The target is an FHA domain protein from Butyrivibrio crossotus.

Target sequence: MDSESLNKRGYIEGIRGVYAGYIIELEQGEQLIIGSSGSEANLVIRSDNVSSMHCVITCNGIVGSYIVTDFSKEGTYLSDGTRLSYGNPAIVPANTIVYIGDIENAFKVR

Starting minibinder sequence: MIEEIIKFVKKGLKILEKKIKKGESKSLKTQILYHANRAMLLFLKGRKKNKKLYKKAMKKYKKFLKKYAKKNKNKIKIRKKKQ

A model of the two together, with the target as the first chain:
């Protein structure tokens, strides 16, 4: 019936920075908004290298991948060397490390 | 590809619509997620049309996300990694 619902949760692991050692559980369609402003983000990183609303991560029926959208001045970078284009959603495979502004703020999408 | 992303967002919306039909429409969380993904879908569709519509749709999505963040400030599930 609903085969795409079998593994609906996303897991985002903090690798470096204030969330190192933590797992963020992301339900289907939830908007994980990473940024430096508590009024514009629901996962806050207070850093000069992080925009107020830096990027958004969701999982939307994708097995083994996430949708990541950059809204930053400083950049959202992937471990494969890619800098995400501003405002253009990208499919990011599991086990990719996502850098928020610089290498000191890193998350692994599992 | 934007078309593939739109496909997956639509699939997610169908799941949320199912929950609403099964009487989960009274769940504030389900309604918030539905509206957030509707806003996301409109943003993605604007990107396909032209730069003006894309830019306008992006602004609307970001404005929605600010409201979303305020409503869900303390509801992101975070736990310590085990092993």
């Amino acid at each position: 019936m609903d085969s795409e619902s079998l593994n609906k949760r996303g897991y985002i692991e903090g690798i470096r920075g204030v969330y190192a050692g933590y797992i963020i559980e992301l339900e289907q369609g939830e908007q994980l908004i990473i940024g430096s402003s508590g009024s514009e983000a629901n996962l806050v990183i207070r850093s000069d290298n992080v925009s107020s609303m830096h990027c958004v991560i969701t999982c939307n029926g994708i097995v083994g991948s996430y949708i990541v959208t950059d809204f930053s001045k400083e950049g959202t970078y992937l471990s494969d060397g890619t800098r995400l284009s501003y405002g253009n959603p990208a499919i990011v495979p599991a086990n990719t490390i996502v850098y928020i502004g610089d290498i000191e703020n890193a998350f692994k999408v599992r | 590809m934007i078309e593939e992303i739109i496909k997956f967002v639509k699939k997610g919306l169908k799941i949320l619509e199912k929950k609403i039909k099964k009487g989960e429409s009274k769940s504030l969380k389900t309604q918030i997620l539905y509206h957030a993904n509707r806003a996301m879908l409109l943003f993605l569709k604007g990107r396909k049309k032209n730069k003006k519509l894309y830019k306008k749709a992006m602004k609307k999505y970001k404005k929605f996300l600010k409201k979303y963040a305020k409503k869900n400030k303390n509801k992101i599930k975070i736990r310590k990694k085990k092993q």

Every structure and effect described here is a prediction, and none rests on a binding measurement.

## Mutant 1: positions 18, 65 and 79

K18L, L65F and R79V together are strongly disfavored by the calculation, which finds no reliable placement for the binder. In the starting design, the current lead, L65 in helix 3 rests against target Q31, I33 and M53, where a phenyl ring may be too bulky. R79, on the binder's strand, forms a salt bridge to target E25 that valine cannot make. K18 in helix 1 only grazes target D2.

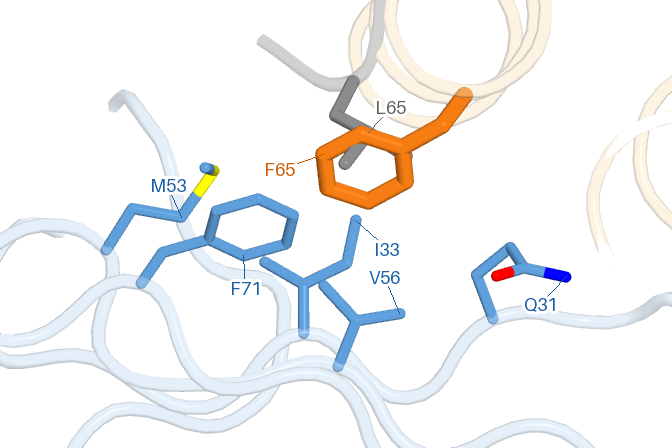
L65F is shown with target Q31, I33, M53, V56 and F71, with the old side chain gray, the new one orange and target residues blue. Each close-up shows one of several predicted models, with close polar atoms joined by dashes; the text counts only contacts that most of the models share.

## Mutant 2: positions 44, 66 and 79

The calculation neither favors nor disfavors L44F, K66F and R79Y, so the lead stands. Y79 gives up the salt bridge but keeps its backbone hydrogen bond to target I23, suggesting that the charge is dispensable here. F66 leaves target E40 for M53 and F71, while F44 in helix 2 loses target P89. The binder shifts, and gains may offset losses.

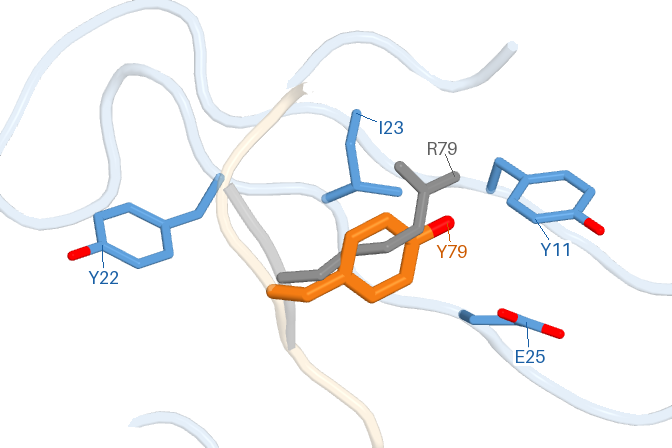
R79Y is shown with target Y11, Y22, I23 and E25.

## Mutant 3: positions 18, 61 and 62

K18H, Y61A and K62T are heavily disfavored, and no dependable complex emerges. In the lead, helix 3 residues Y61 and K62 both touch target F71 and hydrogen-bond to target Q31 and Y86, respectively. Alanine and threonine are probably too short for these roles, although the peripheral K18H cannot be cleared of a part.

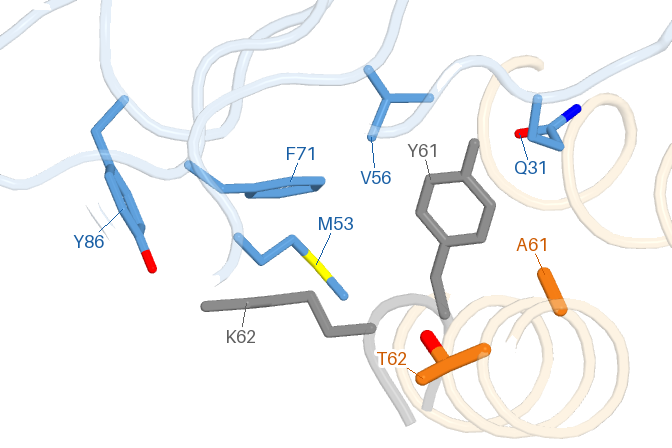
K62T and Y61A are overlaid on the earlier pose with target Q31, M53, V56, F71 and Y86.

## Mutant 4: positions 5, 33 and 65

Combining I5Q, L33N and L65F is strongly disfavored, with the binding mode left unresolved. Glutamine puts a polar group where I5 in helix 1 meets target I67, P89, A90 and I91, a nonpolar patch. L33 in helix 2 lies against target E30. L65F is shared with mutant 1, which casts suspicion on the ring without isolating it.

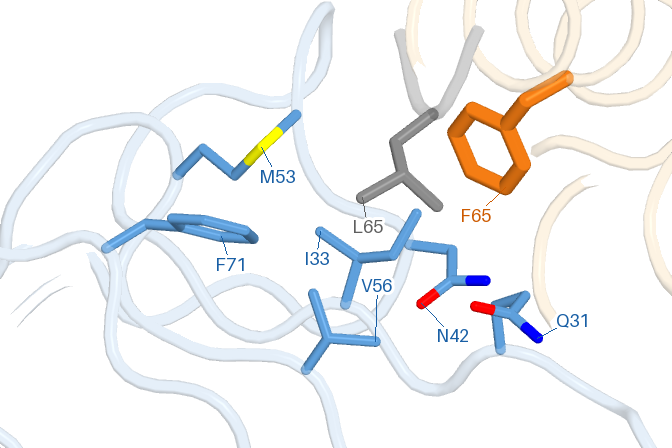
L65F is overlaid on the earlier pose with target Q31, I33, N42, M53, V56 and F71.

## Mutant 5: positions 25, 36 and 65

The calculation strongly disfavors S25A, A36K and L65M. Binder loop position 25 has no lasting target contact before or after. K36 in helix 2 adds a hydrogen bond to target Q31, and M65 keeps leucine's partners while reaching target V56. Helix 1 loses some contacts, but these changes do not explain so large a decline.

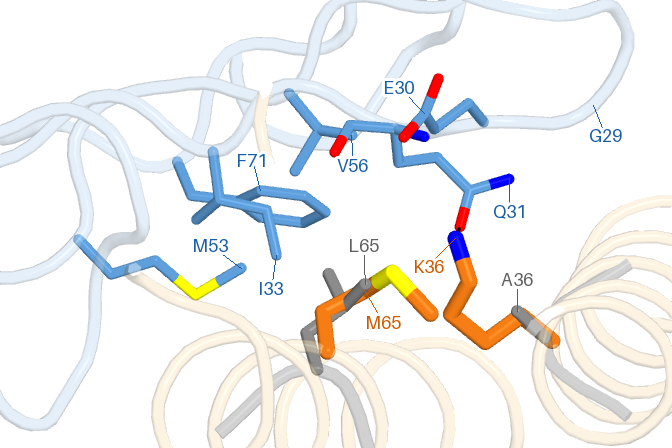
L65M and A36K are shown with target G29, E30, Q31, I33, M53, V56 and F71.

## Mutant 6: positions 11, 54 and 65

K11R, Y54W and L65V are disfavored, and the binder changes position. Y54 in helix 3 hydrogen-bonds to target N88 and the backbone of G87; tryptophan lacks its hydroxyl and merely leans on N88. The shorter V65 retains target I33 and M53 and gains V56, but loses Q31. Position 11 stays off the interface, so the other swaps are likelier causes.

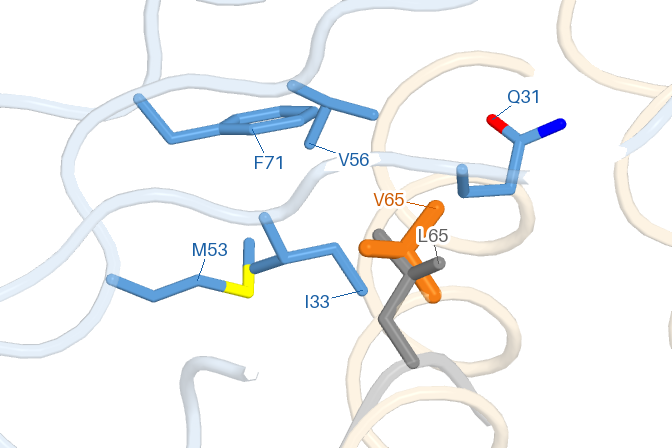
L65V is shown with target Q31, I33, M53, V56 and F71.

## Mutant 7: positions 8, 65 and 69

F8I, L65A and A69V are strongly disfavored by the calculation. In a shifted complex, A65 only brushes target Q31 and I33 and no longer reaches M53. V69, a helical turn away, adds target I33 to E40 and A41, apparently without compensating. I8 in helix 1 keeps phenylalanine's contact with target I62.

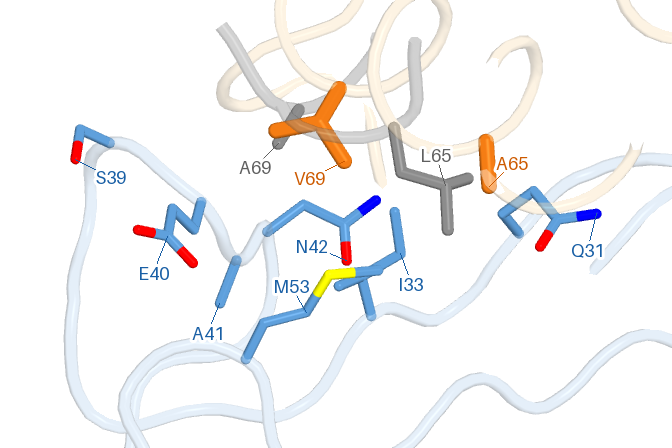
A69V and L65A are shown with target Q31, I33, S39, E40, A41, N42 and M53.

## Mutant 8: positions 62, 65 and 76

With K62H, L65V and I76E, the mutant is heavily disfavored and has no trustworthy docked structure. Histidine may not reproduce lysine's reach to target Y86. Glutamate replaces a loop isoleucine that sits against target L32 and N42, bringing charge to a partly nonpolar site. L65V fared less badly in mutant 6, suggesting that its companions matter.

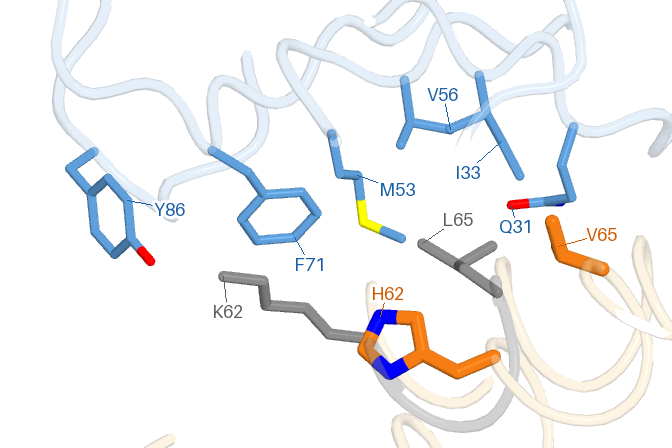
L65V and K62H are overlaid on the earlier pose with target Q31, I33, M53, V56, F71 and Y86.

## Mutant 9: positions 4, 15 and 70

The calculation strongly disfavors E4Q, I15Y and K70E. In helix 1, Q4 loses target I91, and the larger Y15 meets target L6 in place of K8. E70 in helix 3 drops a faint contact with target S39, and its negative charge may suit the neighborhood of target E40 poorly. The binder moves, but it also does so without penalty in mutant 2.

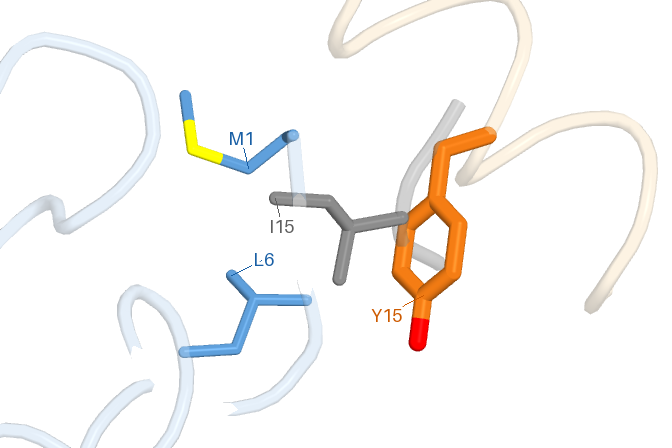
I15Y is shown with target M1 and L6, the old binder overlaid on the new pose.

## Mutant 10: positions 65, 68 and 80

L65A, Y68L and K80E are strongly disfavored, leaving the binder's location uncertain. Y68 in helix 3 hydrogen-bonds to the backbone of target Q31 and, like L65, touches Q31 and I33. Shrinking both side chains probably strips this shared patch of support. K80E also reverses a charge on the strand beside target Y22.

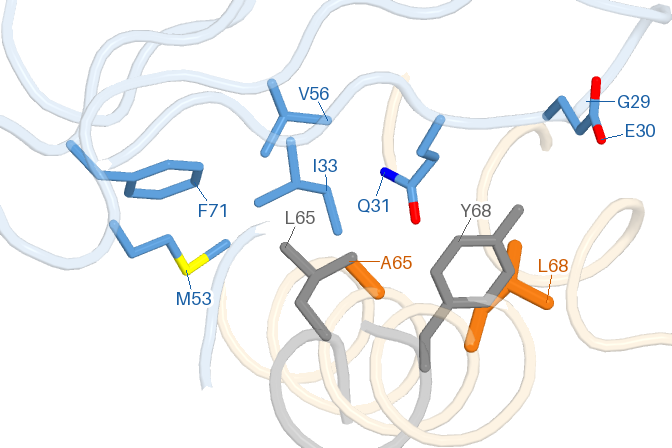
L65A and Y68L are shown with target G29, E30, Q31, I33, M53, V56 and F71.

## Mutant 11: positions 18, 65 and 76

K18E, L65I and I76F are disfavored. F76 extends beyond target L32 and N42 to I24, L26 and E30, and I65 adds target V56 to leucine's partners, while E18 makes no lasting contact. Elsewhere, binder A36 loses target Q31 and binder F43 loses T69. Broader contact evidently need not mean a better fit, and the cause remains unclear.

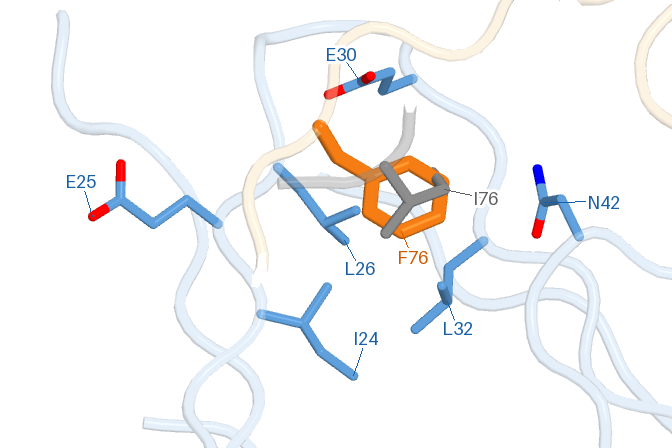
I76F is shown with target I24, E25, L26, E30, L32 and N42.

## Mutant 12: positions 36, 70 and 80

The calculation disfavors A36K, K70N and K80L. K36 turns from alanine's partner, target Q31, to hydrogen-bond with T58. N70 and L80 preserve the old contacts with target S39 and Y22. Since mutant 5 also carries A36K, a long, charged side chain may be hard to accommodate here even when it finds a hydrogen bond.

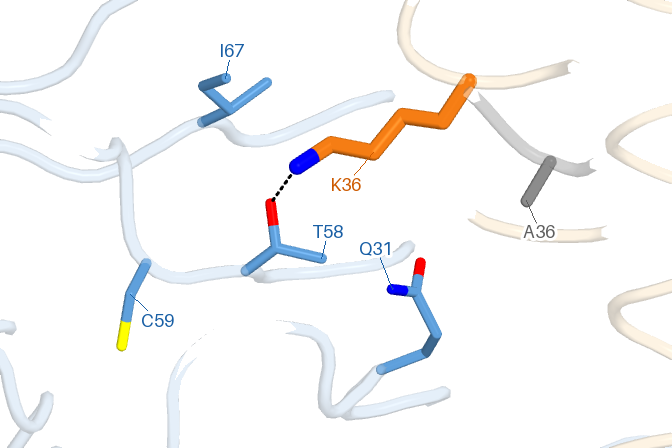
A36K is shown with target Q31, T58, C59 and I67, the old binder overlaid on the new pose.

## Mutant 13: positions 11, 61 and 76

K11R, Y61E and I76V are disfavored by the calculation. E61 loses tyrosine's hydrogen bond to target Q31 and scarcely reaches F71. V76 keeps target L32 and N42, and R11 remains away from the interface. Exchanging an aromatic ring for a charge beside F71 is the most plausible cost.

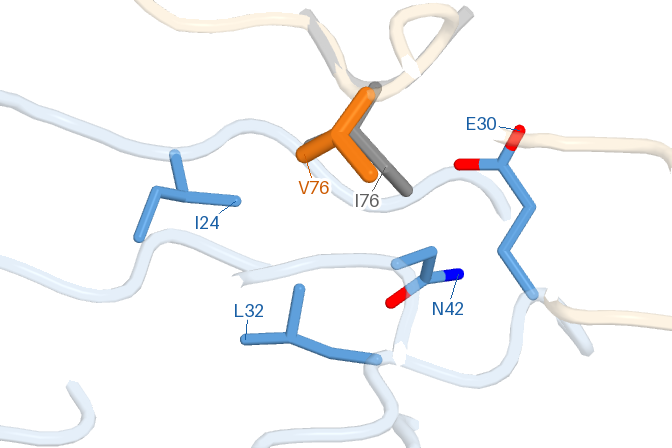
I76V is shown with target I24, E30, L32 and N42.

## Mutant 14: positions 15, 66 and 79

The set I15V, K66Q and R79L is strongly disfavored, and no credible binding mode appears. It shortens the side chain touching target K8 and removes positive charges beside target E40 and E25. Yet mutant 2 tolerates losing the same charges to aromatic residues, so charge alone is an insufficient explanation.

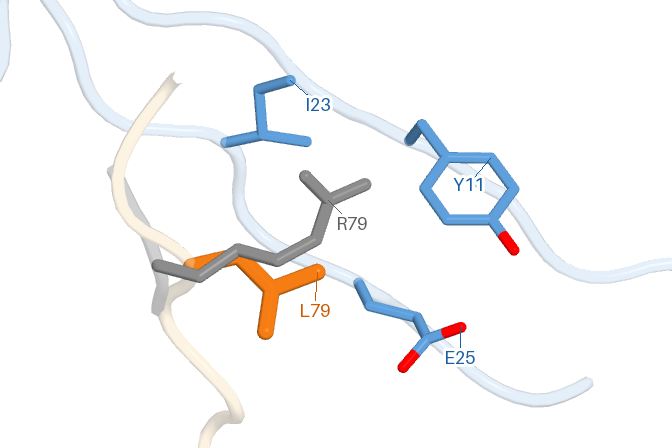
R79L is shown with target Y11, I23 and E25.

## Mutant 15: positions 8, 54 and 61

The calculation heavily disfavors F8E, Y54F and Y61F. Without their hydroxyls, F54 and F61 lose the hydrogen bonds to target G87, N88 and Q31. In the shifted complex, F54 rests on target N88 and P89, and F61 moves from target F71 to T69. The charged E8 hardly meets target I62, so lost nonpolar contact may compound the polar losses.

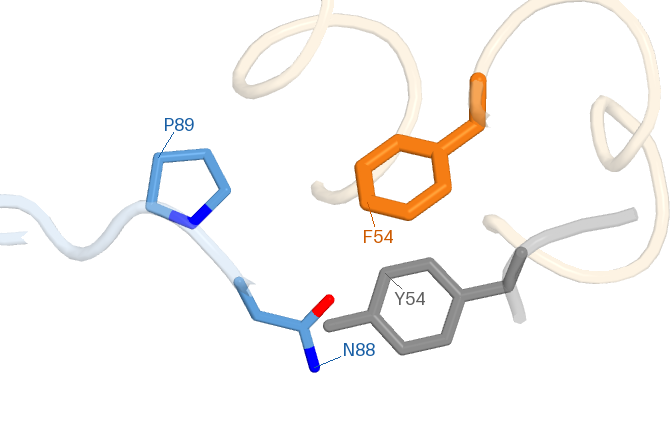
Y54F is shown with target N88 and P89, the old binder overlaid on the new pose.

## Mutant 16: positions 5, 61 and 73

I5F, Y61F and K73N are disfavored. The binder shifts, and F5 retains only target I91 from isoleucine's patch. N73, in a loop, gives up slight contacts with target G38 and N42. F61 again moves to target T69 without the Q31 hydrogen bond, suggesting that tyrosine's hydroxyl helps position helix 3.

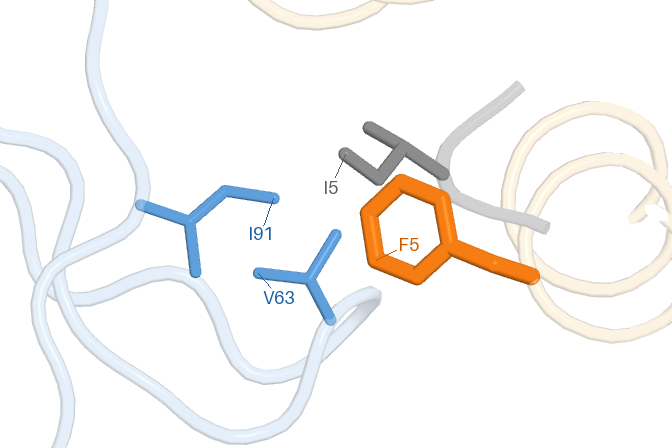
I5F is shown with target V63 and I91, the old binder overlaid on the new pose.

## Mutant 17: positions 12, 15 and 47

G12I, I15V and R47M are favored by the calculation, and this mutant becomes the current lead. Where glycine made no lasting contact, I12 reaches target Q28 and G29; replacing glycine may also steady helix 1. V15 meets target L6 in place of K8. M47 in helix 2 gives up arginine's hydrogen bond to target N88 but lies against both N88 and P89, whose ring suits a nonpolar neighbor. No swap can be credited alone.

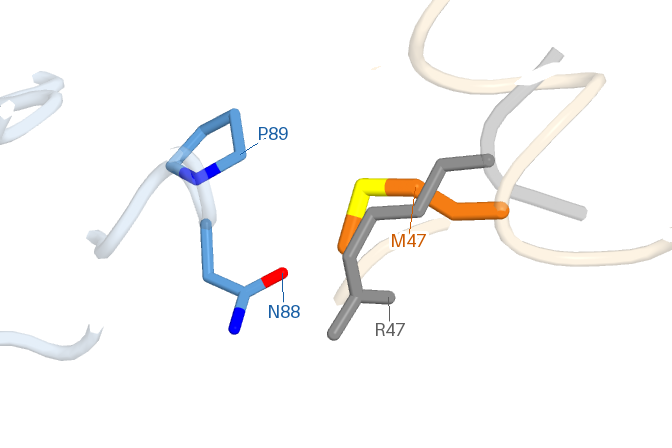
R47M is shown with target N88 and P89.

## Mutant 18: positions 5, 18 and 33

Added to the new lead, I5T, K18E and L33N are favored, and all are carried forward. The smaller T5 keeps target I67 and releases I91, while binder F8 gains target S65, Y66 and I91. E18 now touches target L6. N33 keeps target G29 and E30, a polar surface that may suit an amide. K18E and L33N each appear earlier in disfavored mutants, so those results do not condemn the individual swaps.

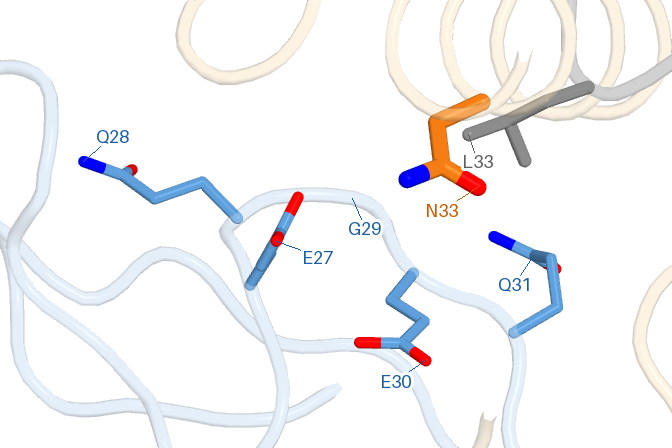
L33N is shown with target E27, Q28, G29, E30 and Q31.

## The resulting design

Mutant 18 is the best design overall. It carries I5T, G12I, I15V, K18E, L33N and R47M, has a confidently predicted interface, and is strongly favored over the start.

Final sequence: MIEETIKFVKKILKVLEEKIKKGESKSLKTQINYHANRAMLLFLKGMKKNKKLYKKAMKKYKKFLKKYAKKNKNKIKIRKKKQ

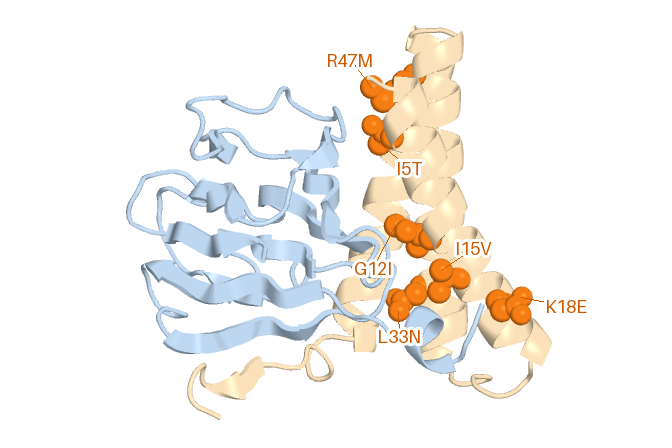
The final complex is shown with the target pale blue, the binder pale orange and side chains that differ from the start as orange spheres.

## What the target asks of a binder

Because the swaps come in groups, preferences at single positions are inferences. The predictions favor preserving helix 3, with leucine at 65 against target Q31, I33, M53 and V56. Every mutant that replaces it is disfavored, whether the substitute is smaller, larger or similar in size. Around it, they favor tyrosines at 54, 61 and 68, hydrogen-bonding to target G87 and Q31, and lysine at 62, reaching target Y86.

The favored designs also keep isoleucine at 76 beside target L32, and the backbone pairing of binder residues 77, 79 and 81 with target E25, I23 and G21. Position 79 appears to accept arginine or tyrosine, whereas valine and leucine occur only in strongly disfavored mutants.

The predicted gains come from helices 1 and 2. The best design places F8 against target S65, Y66, I67 and I91, I12 against target C59 and N60, and V15 and E18 against target L6. It has a small threonine at 5, a polar asparagine at 33 and a nonpolar methionine at 47 beside target P89. The predictions argue against lysine at 36, acidic residues at 8, 61 or 76, and removing the tyrosine hydroxyls of helix 3.